Changing a minibinder against a Bacteroidota histidine kinase

The target is a Bacteroidota histidine kinase, or possibly one domain of it: MGLFDFLRKKKEIAQITDNDRQQFTDDMSANANLLVKQFKDDAKLDFTIESLREVDLIIKDSIGFYKKADPETKRKMIIKIGAYVFEVARKKFGGQYYWYNRLDQPILVTGQPEFEMSFLAYEKVRGCFENGKPNEISPVFEDYAVGIANKSTLMIV

The starting design is a 79-residue minibinder: ERIRIDEIPMSDGDAQNVIAFAQERYREYSKNGELSKEQLRELAREIFRELAKYTEGVSPEDLADAANQIVWFVERFPV

Predicted starting complex, target first:
């Protein structure tokens, strides 16, 4: 039993229809594009891997505000930035969104049916903010890309 | 260079109250669309006055910088 087969049996990953799957992708794209719109004068967010340096700078500059924000504002910051990171990955490598019930958040799974590579973009963004440690998005993305190249079945945390 | 919002000497609760005030004021200003530069300046002055209620010994320059930063972030991360 592989990692994702185990997670499905434990109901950690929700089953969704093809129509709901398209709506899921559309919602993720909308959240990512909201970041692009709101930072249009501050950052070149063109969904390239190189643009993840701009994401690192946005996080770095926002740590002070995040620390003093209320929980709902914190959640929205994480969702907006995490959705952008996921969309960079989806546009580069493909994949499909799933709801990860264990952490109540989306994940992108790339490589199906041959392999299932994933990472926890929302948790990584949250960690950057909570620990005051920017510049960790690009390294996680690099590990994800290496995992795809190796056709690995893994969830990078 | 600039003092960060989290470096202003006030309690976490007071800081959260100032940000919540700013978010509410931004929401009111933005009901009719994007804020004009004049509205952004007025919002910054309101936030400056709110910050001043919760702080002692912070220079007016640092409070103004913090107020402008709060405006910038509230525009980009509204509730």

The site is mostly helical. On the target, F39, F65 and M77 offer nonpolar surface among acidic residues (D42, D61, D70) and lysines (K67, K68, K76, K80). All structures and binding effects here come from computer modelling, not measurement. Each variant is built on and compared with the working design, the best so far. Changed residues always belong to the binder.

I70, in helix 3, has no steady contact with the target. Is I70T predicted to bind better, worse or about the same? About the same, so the working design stays. T70 makes no steady contact either. Binder I5 leaves target F65 and binder D6 loses its salt bridge to target K67, at no evident cost.

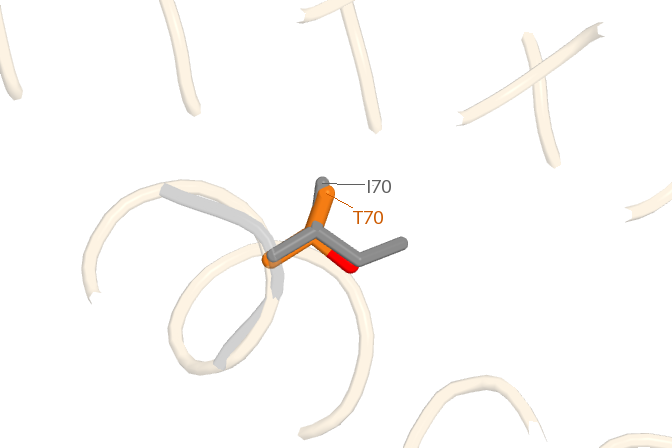
I70T, with no target residue near enough to draw; close-ups show the old side chain in gray, the new in orange and target residues in blue. These views use one predicted model apiece and draw its polar contacts as dashes; the text goes by what most predictions agree on, which may be fewer bonds.

In helix 3, F73 rests against target D61, S62 and F65, while E75 has no steady partner. Should you expect F73Y with E75Y to boost binding? No, expect a steep decline. The model cannot place this variant reliably. The hydroxyl added at 73 may crowd the interface, but the lost charge at 75 could also be responsible.

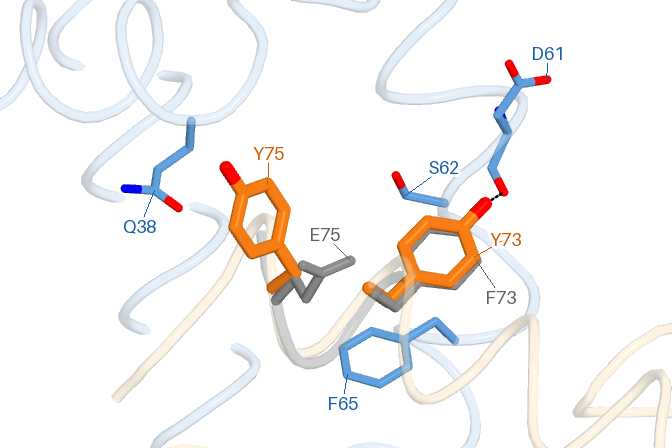
F73Y and E75Y, with target Q38, D61, S62 and F65.

Loop residue D6 touches target G64, K67 and K68, forming a salt bridge with K67. R76, in helix 3, lies against target F39 and pairs with D42. Which way does predicted binding move with D6Y and R76L? Sharply downward, leaving no dependable model of the complex. Each change removes a charge that complements the target, a plausible cause, though their effects cannot be separated.

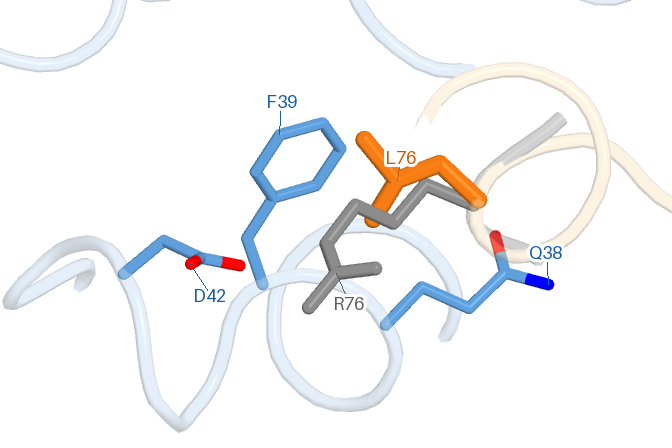
R76L, laid onto the earlier design's pose, with target Q38, F39 and D42.

P78, in the C-terminal loop, only grazes target Q38, K76 and K80. Does P78F show enhanced affinity in the model? No, diminished. F78 makes a backbone hydrogen bond to target K76, and some contacts appear elsewhere, but binder D6 loses its salt bridge and binder I19 leaves target F65. Proline's rigidity may help hold the binder in position.

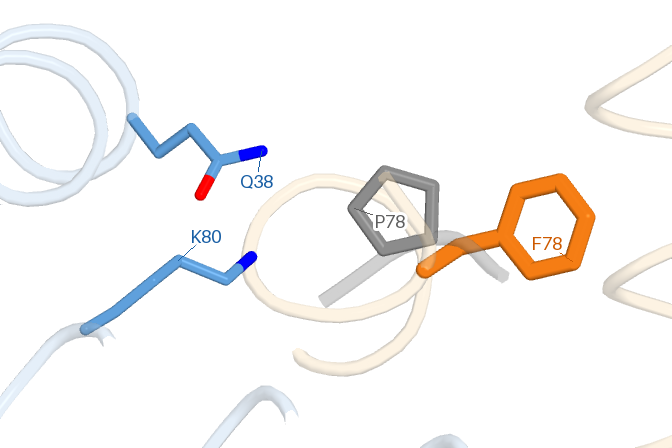
P78F, with target Q38 and K80.

D6 pairs with target K67 and touches G64 and K68, while F73 meets target D61, S62 and F65. Would D6Q with F73L make the binder better? Probably not; the prediction is worse. Q6 keeps only G64, and L73 keeps S62 and F65. Binder R4 gains a salt bridge to target D61, but binder I5 and F77 both leave target F65. The missing charge or the rearranged packing could be the cause.

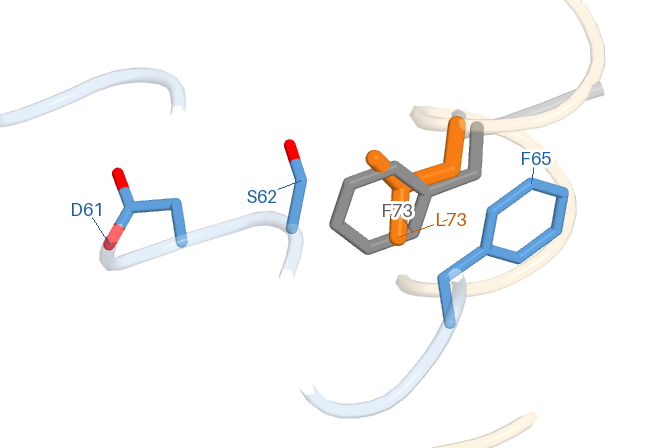
F73L, with target D61, S62 and F65.

I19, in helix 1, sits against target F65 and K68, whereas K37, in helix 2, has no steady contact. Is the variant with I19L and K37R predicted to be a stronger binder? Yes, stronger, and it becomes the working design. L19 keeps the same partners, and R37 still has none. Binder W72 gains a hydrogen bond to target D42, while binder F73 leaves target D61 and S62. Leucine suits helices better than isoleucine and may fit this surface better, but neither change is tested alone.

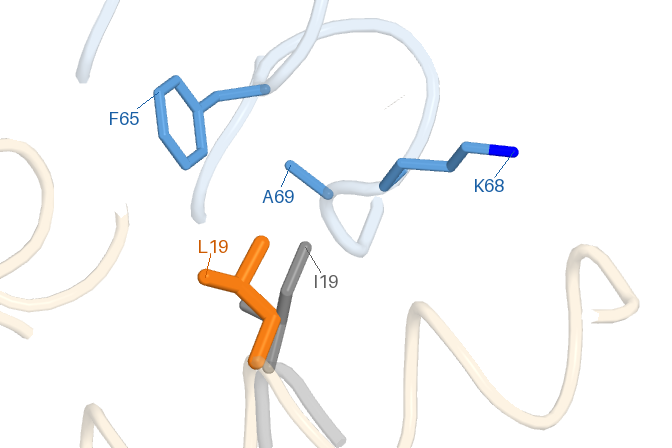
I19L, with target F65, K68 and A69.

A15, in helix 1, touches target K68, and loop residue F77 now lies against target F39, M77 and K80. Are A15K and F77D together predicted to be better, worse or equivalent? Much worse, and the binder's placement becomes uncertain. Either change could do this: K15 would bring a positive charge beside a target lysine, and D77 would put a carboxylate on a largely nonpolar patch.

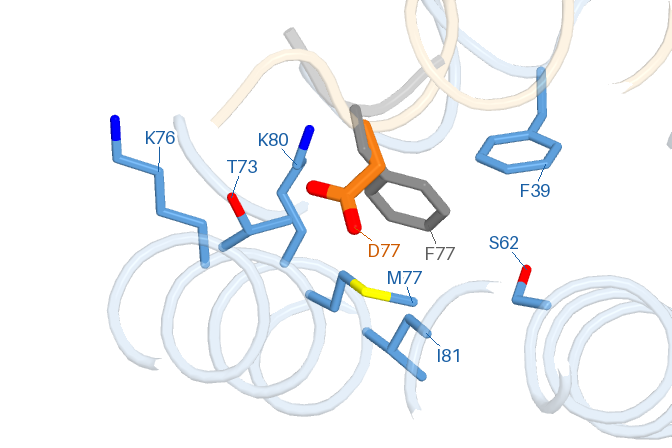
F77D, laid onto the earlier design's pose, with target residues including F39, M77 and K80.

L19 contacts target F65 and K68. Should you expect L19V to improve binding? No, expect a large decline, with no trustworthy binding geometry. This change comes alone, so position 19 clearly matters in the model. Valine is shorter than both leucine and isoleucine, and probably cannot fill the space between the target's ring and the lysine's carbon chain.

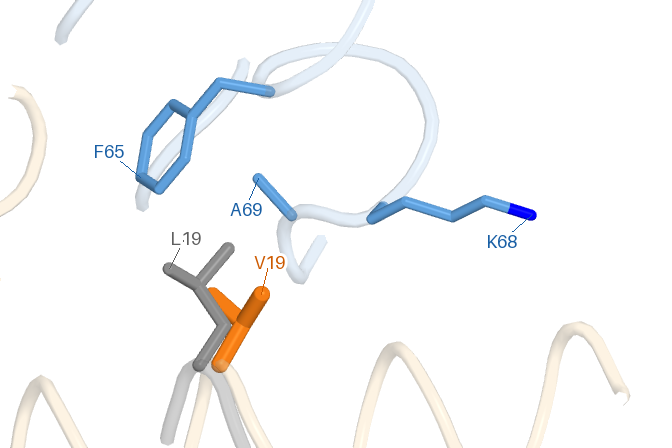
L19V, with target F65, K68 and A69.

R76 touches target F39, forms a salt bridge with D42 and makes a backbone hydrogen bond to K80. In which direction does R76V shift predicted binding? Far downward; the model finds no convincing way to seat the variant. Arginine's long chain can lie along an aromatic ring while its charged tip meets an acid, and valine probably lacks both the reach and the charge.

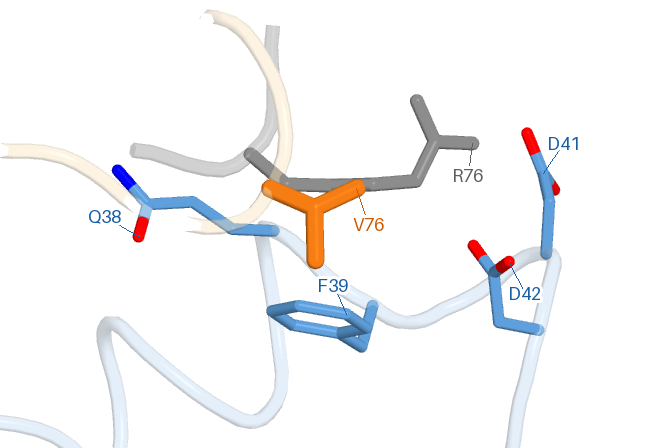
R76V, laid onto the earlier design's pose, with target Q38, F39, D41 and D42.

R45, in helix 2, has no steady contact, while I70 now touches target F65. Does R45E with I70T enhance predicted affinity? No, it diminishes it. E45 has no partner, and T70 only brushes F65. Binder W72 also leaves that ring, and the salt bridge from binder D6 to target K67 disappears. I70T was neutral earlier, so either the charge reversal hurts or isoleucine matters more once it reaches the target.

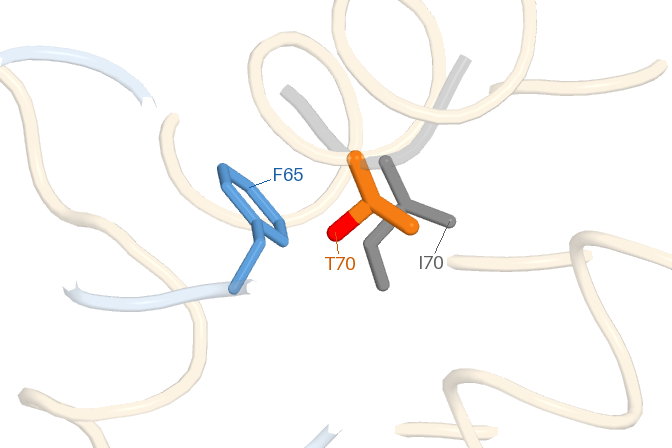
I70T, with target F65.

Q16, in helix 1, rests on target D70, and I70 on target F65. Would Q16R with I70K make a better binder? Probably not; it looks far worse, and the modelled complex is unreliable. An arginine near an aspartate sounds attractive, but lysine brings a charge to a nonpolar contact. The pair does not reveal which change does the damage.

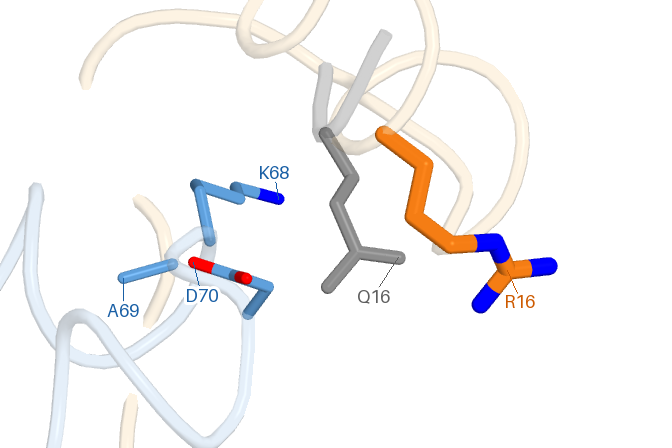
Q16R, laid onto the earlier design's pose, with target K68, A69 and D70.

Q23, in helix 1, forms a hydrogen bond with target T73. Is Q23K expected to bind more strongly? No, more weakly. K23 keeps the hydrogen bond, so the contacts do not explain the decline. A neutral amide may simply suit this spot better than a charged amine.

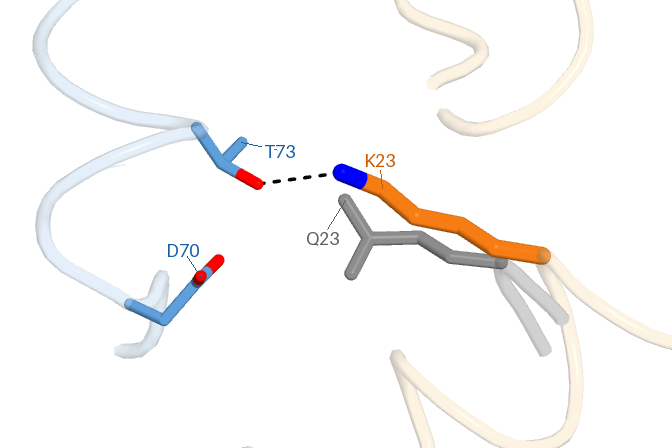
Q23K, with target D70 and T73.

I5, in the N-terminal loop, lies against target G64 and F65. Does the model rate I5K as better, worse or equivalent? Worse. K5 makes no steady contact, and the salt bridges from binder D6 to target K67 and from binder D12 to target K68 both disappear. The nonpolar side chain probably anchors the loop and helps line up the nearby acids.

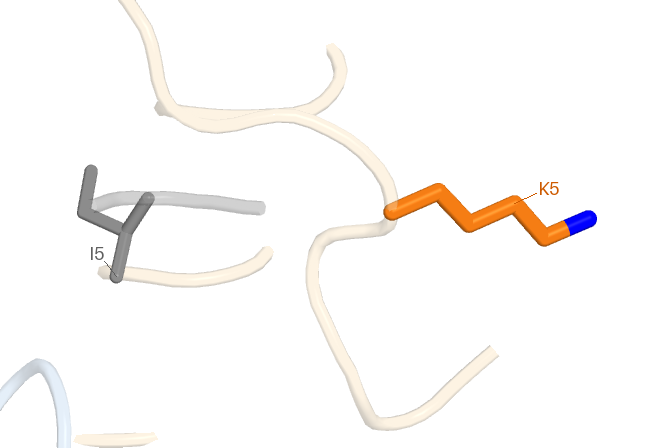
I5K, with the old binder laid onto the new pose and no target residue near enough to draw.

L40 and A52 are in helix 2, and neither has a steady target contact. Should you expect L40R with A52K to boost binding? Yes, a boost is likely, and this becomes the working design. Neither new residue contacts the target steadily, so the interface offers no explanation. The added positive charge or an effect on the binder's own fold might contribute.

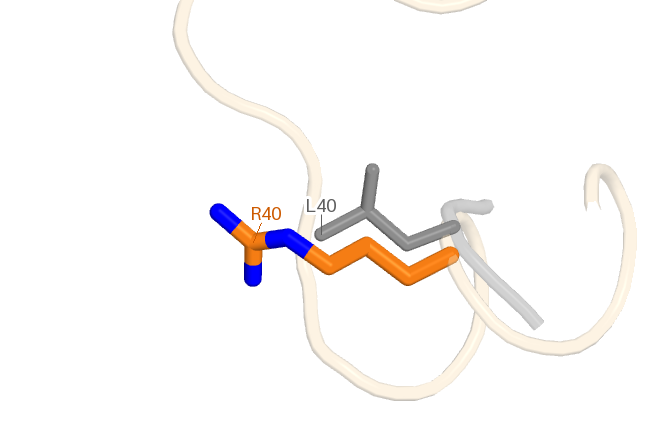
L40R, with no target residue near enough to draw.

L19 meets target F65 and K68, while R76 engages target F39, D42 and K80. Which way do L19Q and R76H move predicted binding? Steeply downward. Q19 keeps K68 but loses F65. H76 still touches F39 and hydrogen-bonds to D42, but the salt bridge is gone. Both losses are plausible causes, since each position also fares badly when changed alone to valine.

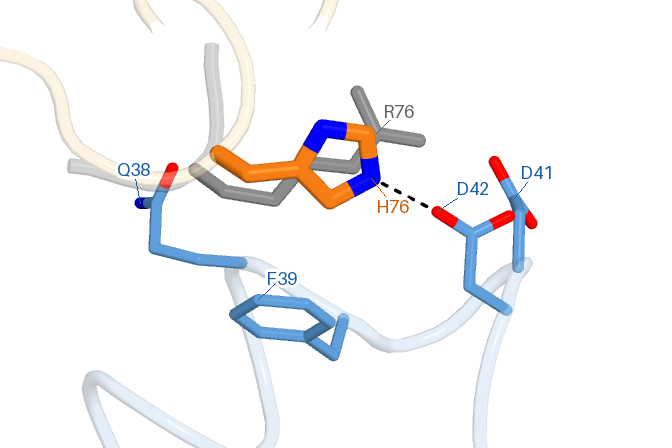
R76H, with target Q38, F39, D41 and D42.

F73 now contacts target F65, T73 and M77. Does F73S show enhanced affinity in the model? Yes, enhanced, and it becomes the working design. S73 touches only F65, while binder W72 shifts from target F65 toward D42 and binder D6 regains target K68. A small side chain may let its neighbours settle more comfortably. That reading is compatible with the poor showings of the larger tyrosine and leucine, though both came with other changes.

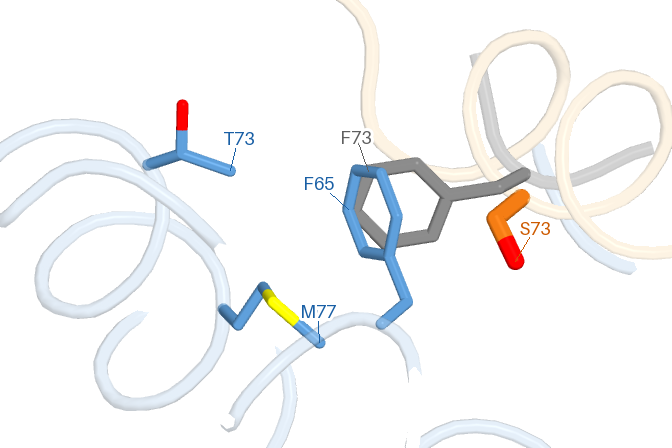
F73S, with target F65, T73 and M77.

I70 is again without a steady contact, and V79, at the C-terminus, just skims target T73 and K76. Would I70T with V79Q make the binder better? Probably not; the prediction is far worse. T70 has no partner, and Q79 gains a hydrogen bond to target D70. Binder D6 recovers its salt bridge, but binder I5 leaves target G64 and F65. The earlier neutral result for I70T casts suspicion on V79Q, though that test used a different background.

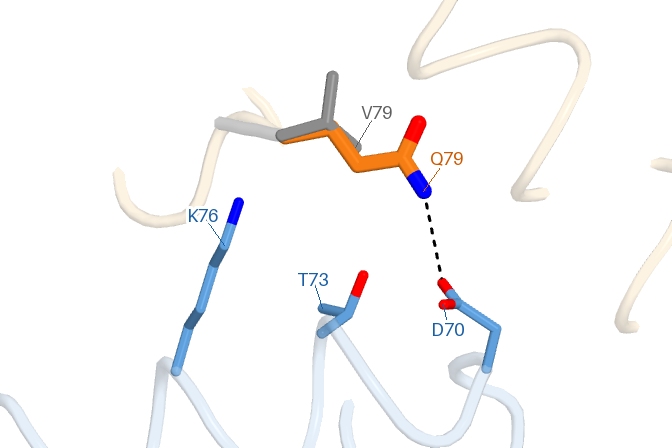
V79Q, with target D70, T73 and K76.

Q69, in helix 3, has no steady contact, and V79 lightly touches target T73 and K76. Is the variant with Q69R and V79Q predicted to bind more strongly? No, far more weakly. R69 forms a salt bridge and a backbone hydrogen bond with target D61, and Q79 again bonds to target D70, while binder I5 loses target G64. The new polar contacts may come at the price of a poorer overall fit. V79Q is the common factor in these two declines, but is never tested alone.

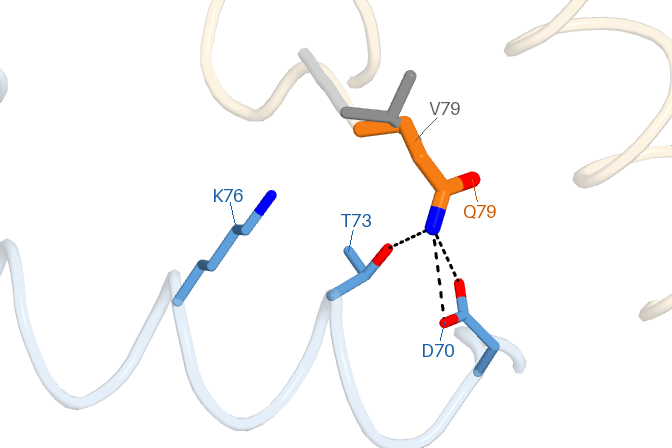
V79Q, with target D70, T73 and K76.

The best design carries I19L, K37R, L40R, A52K and F73S. It is predicted to bind far better than the start, and its interface is modelled with confidence: ERIRIDEIPMSDGDAQNVLAFAQERYREYSKNGELSREQRRELAREIFRELKKYTEGVSPEDLADAANQIVWSVERFPV

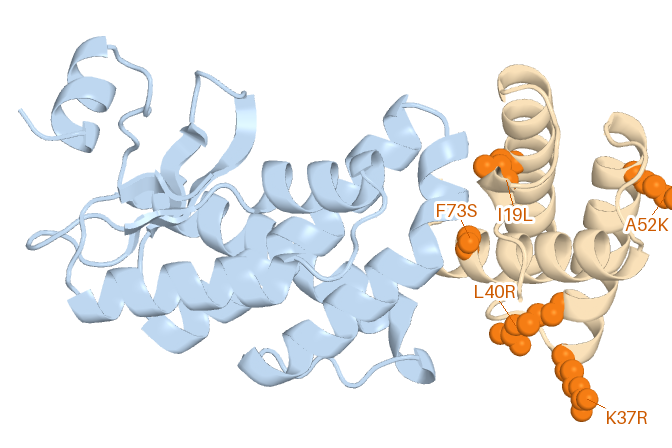
The whole final complex, with the target in pale blue, the binder in pale orange and side chains that differ from the start as orange spheres.

The predictions favor a binder that surrounds target F65 with nonpolar side chains, here I5, L19, V74 and F77, with F77 also reaching target F39 and M77. Position 19 does best with leucine, and position 73 with a small serine. Around this core, the model favors arginine at 76, lying on target F39 and pairing with D42, and neutral glutamine at 23 for target T73. Binder W72 also bonds to target D42, and binder D12 and E34 pair with target K68 and K40, although these positions are never varied. Basic residues at 37, 40 and 52 accompany predicted gains without steady contacts of their own.

The predictions argue against shortening residue 19, replacing R76 or P78, and putting lysine at 5 or 23. Less certainly, because they come only in pairs, they disfavor replacing D6, charging positions 15, 70 or 77, and glutamine at 79. A new hydrogen bond or salt bridge is not enough to expect better binding, particularly when the packing around target G64 and F65 loosens with it.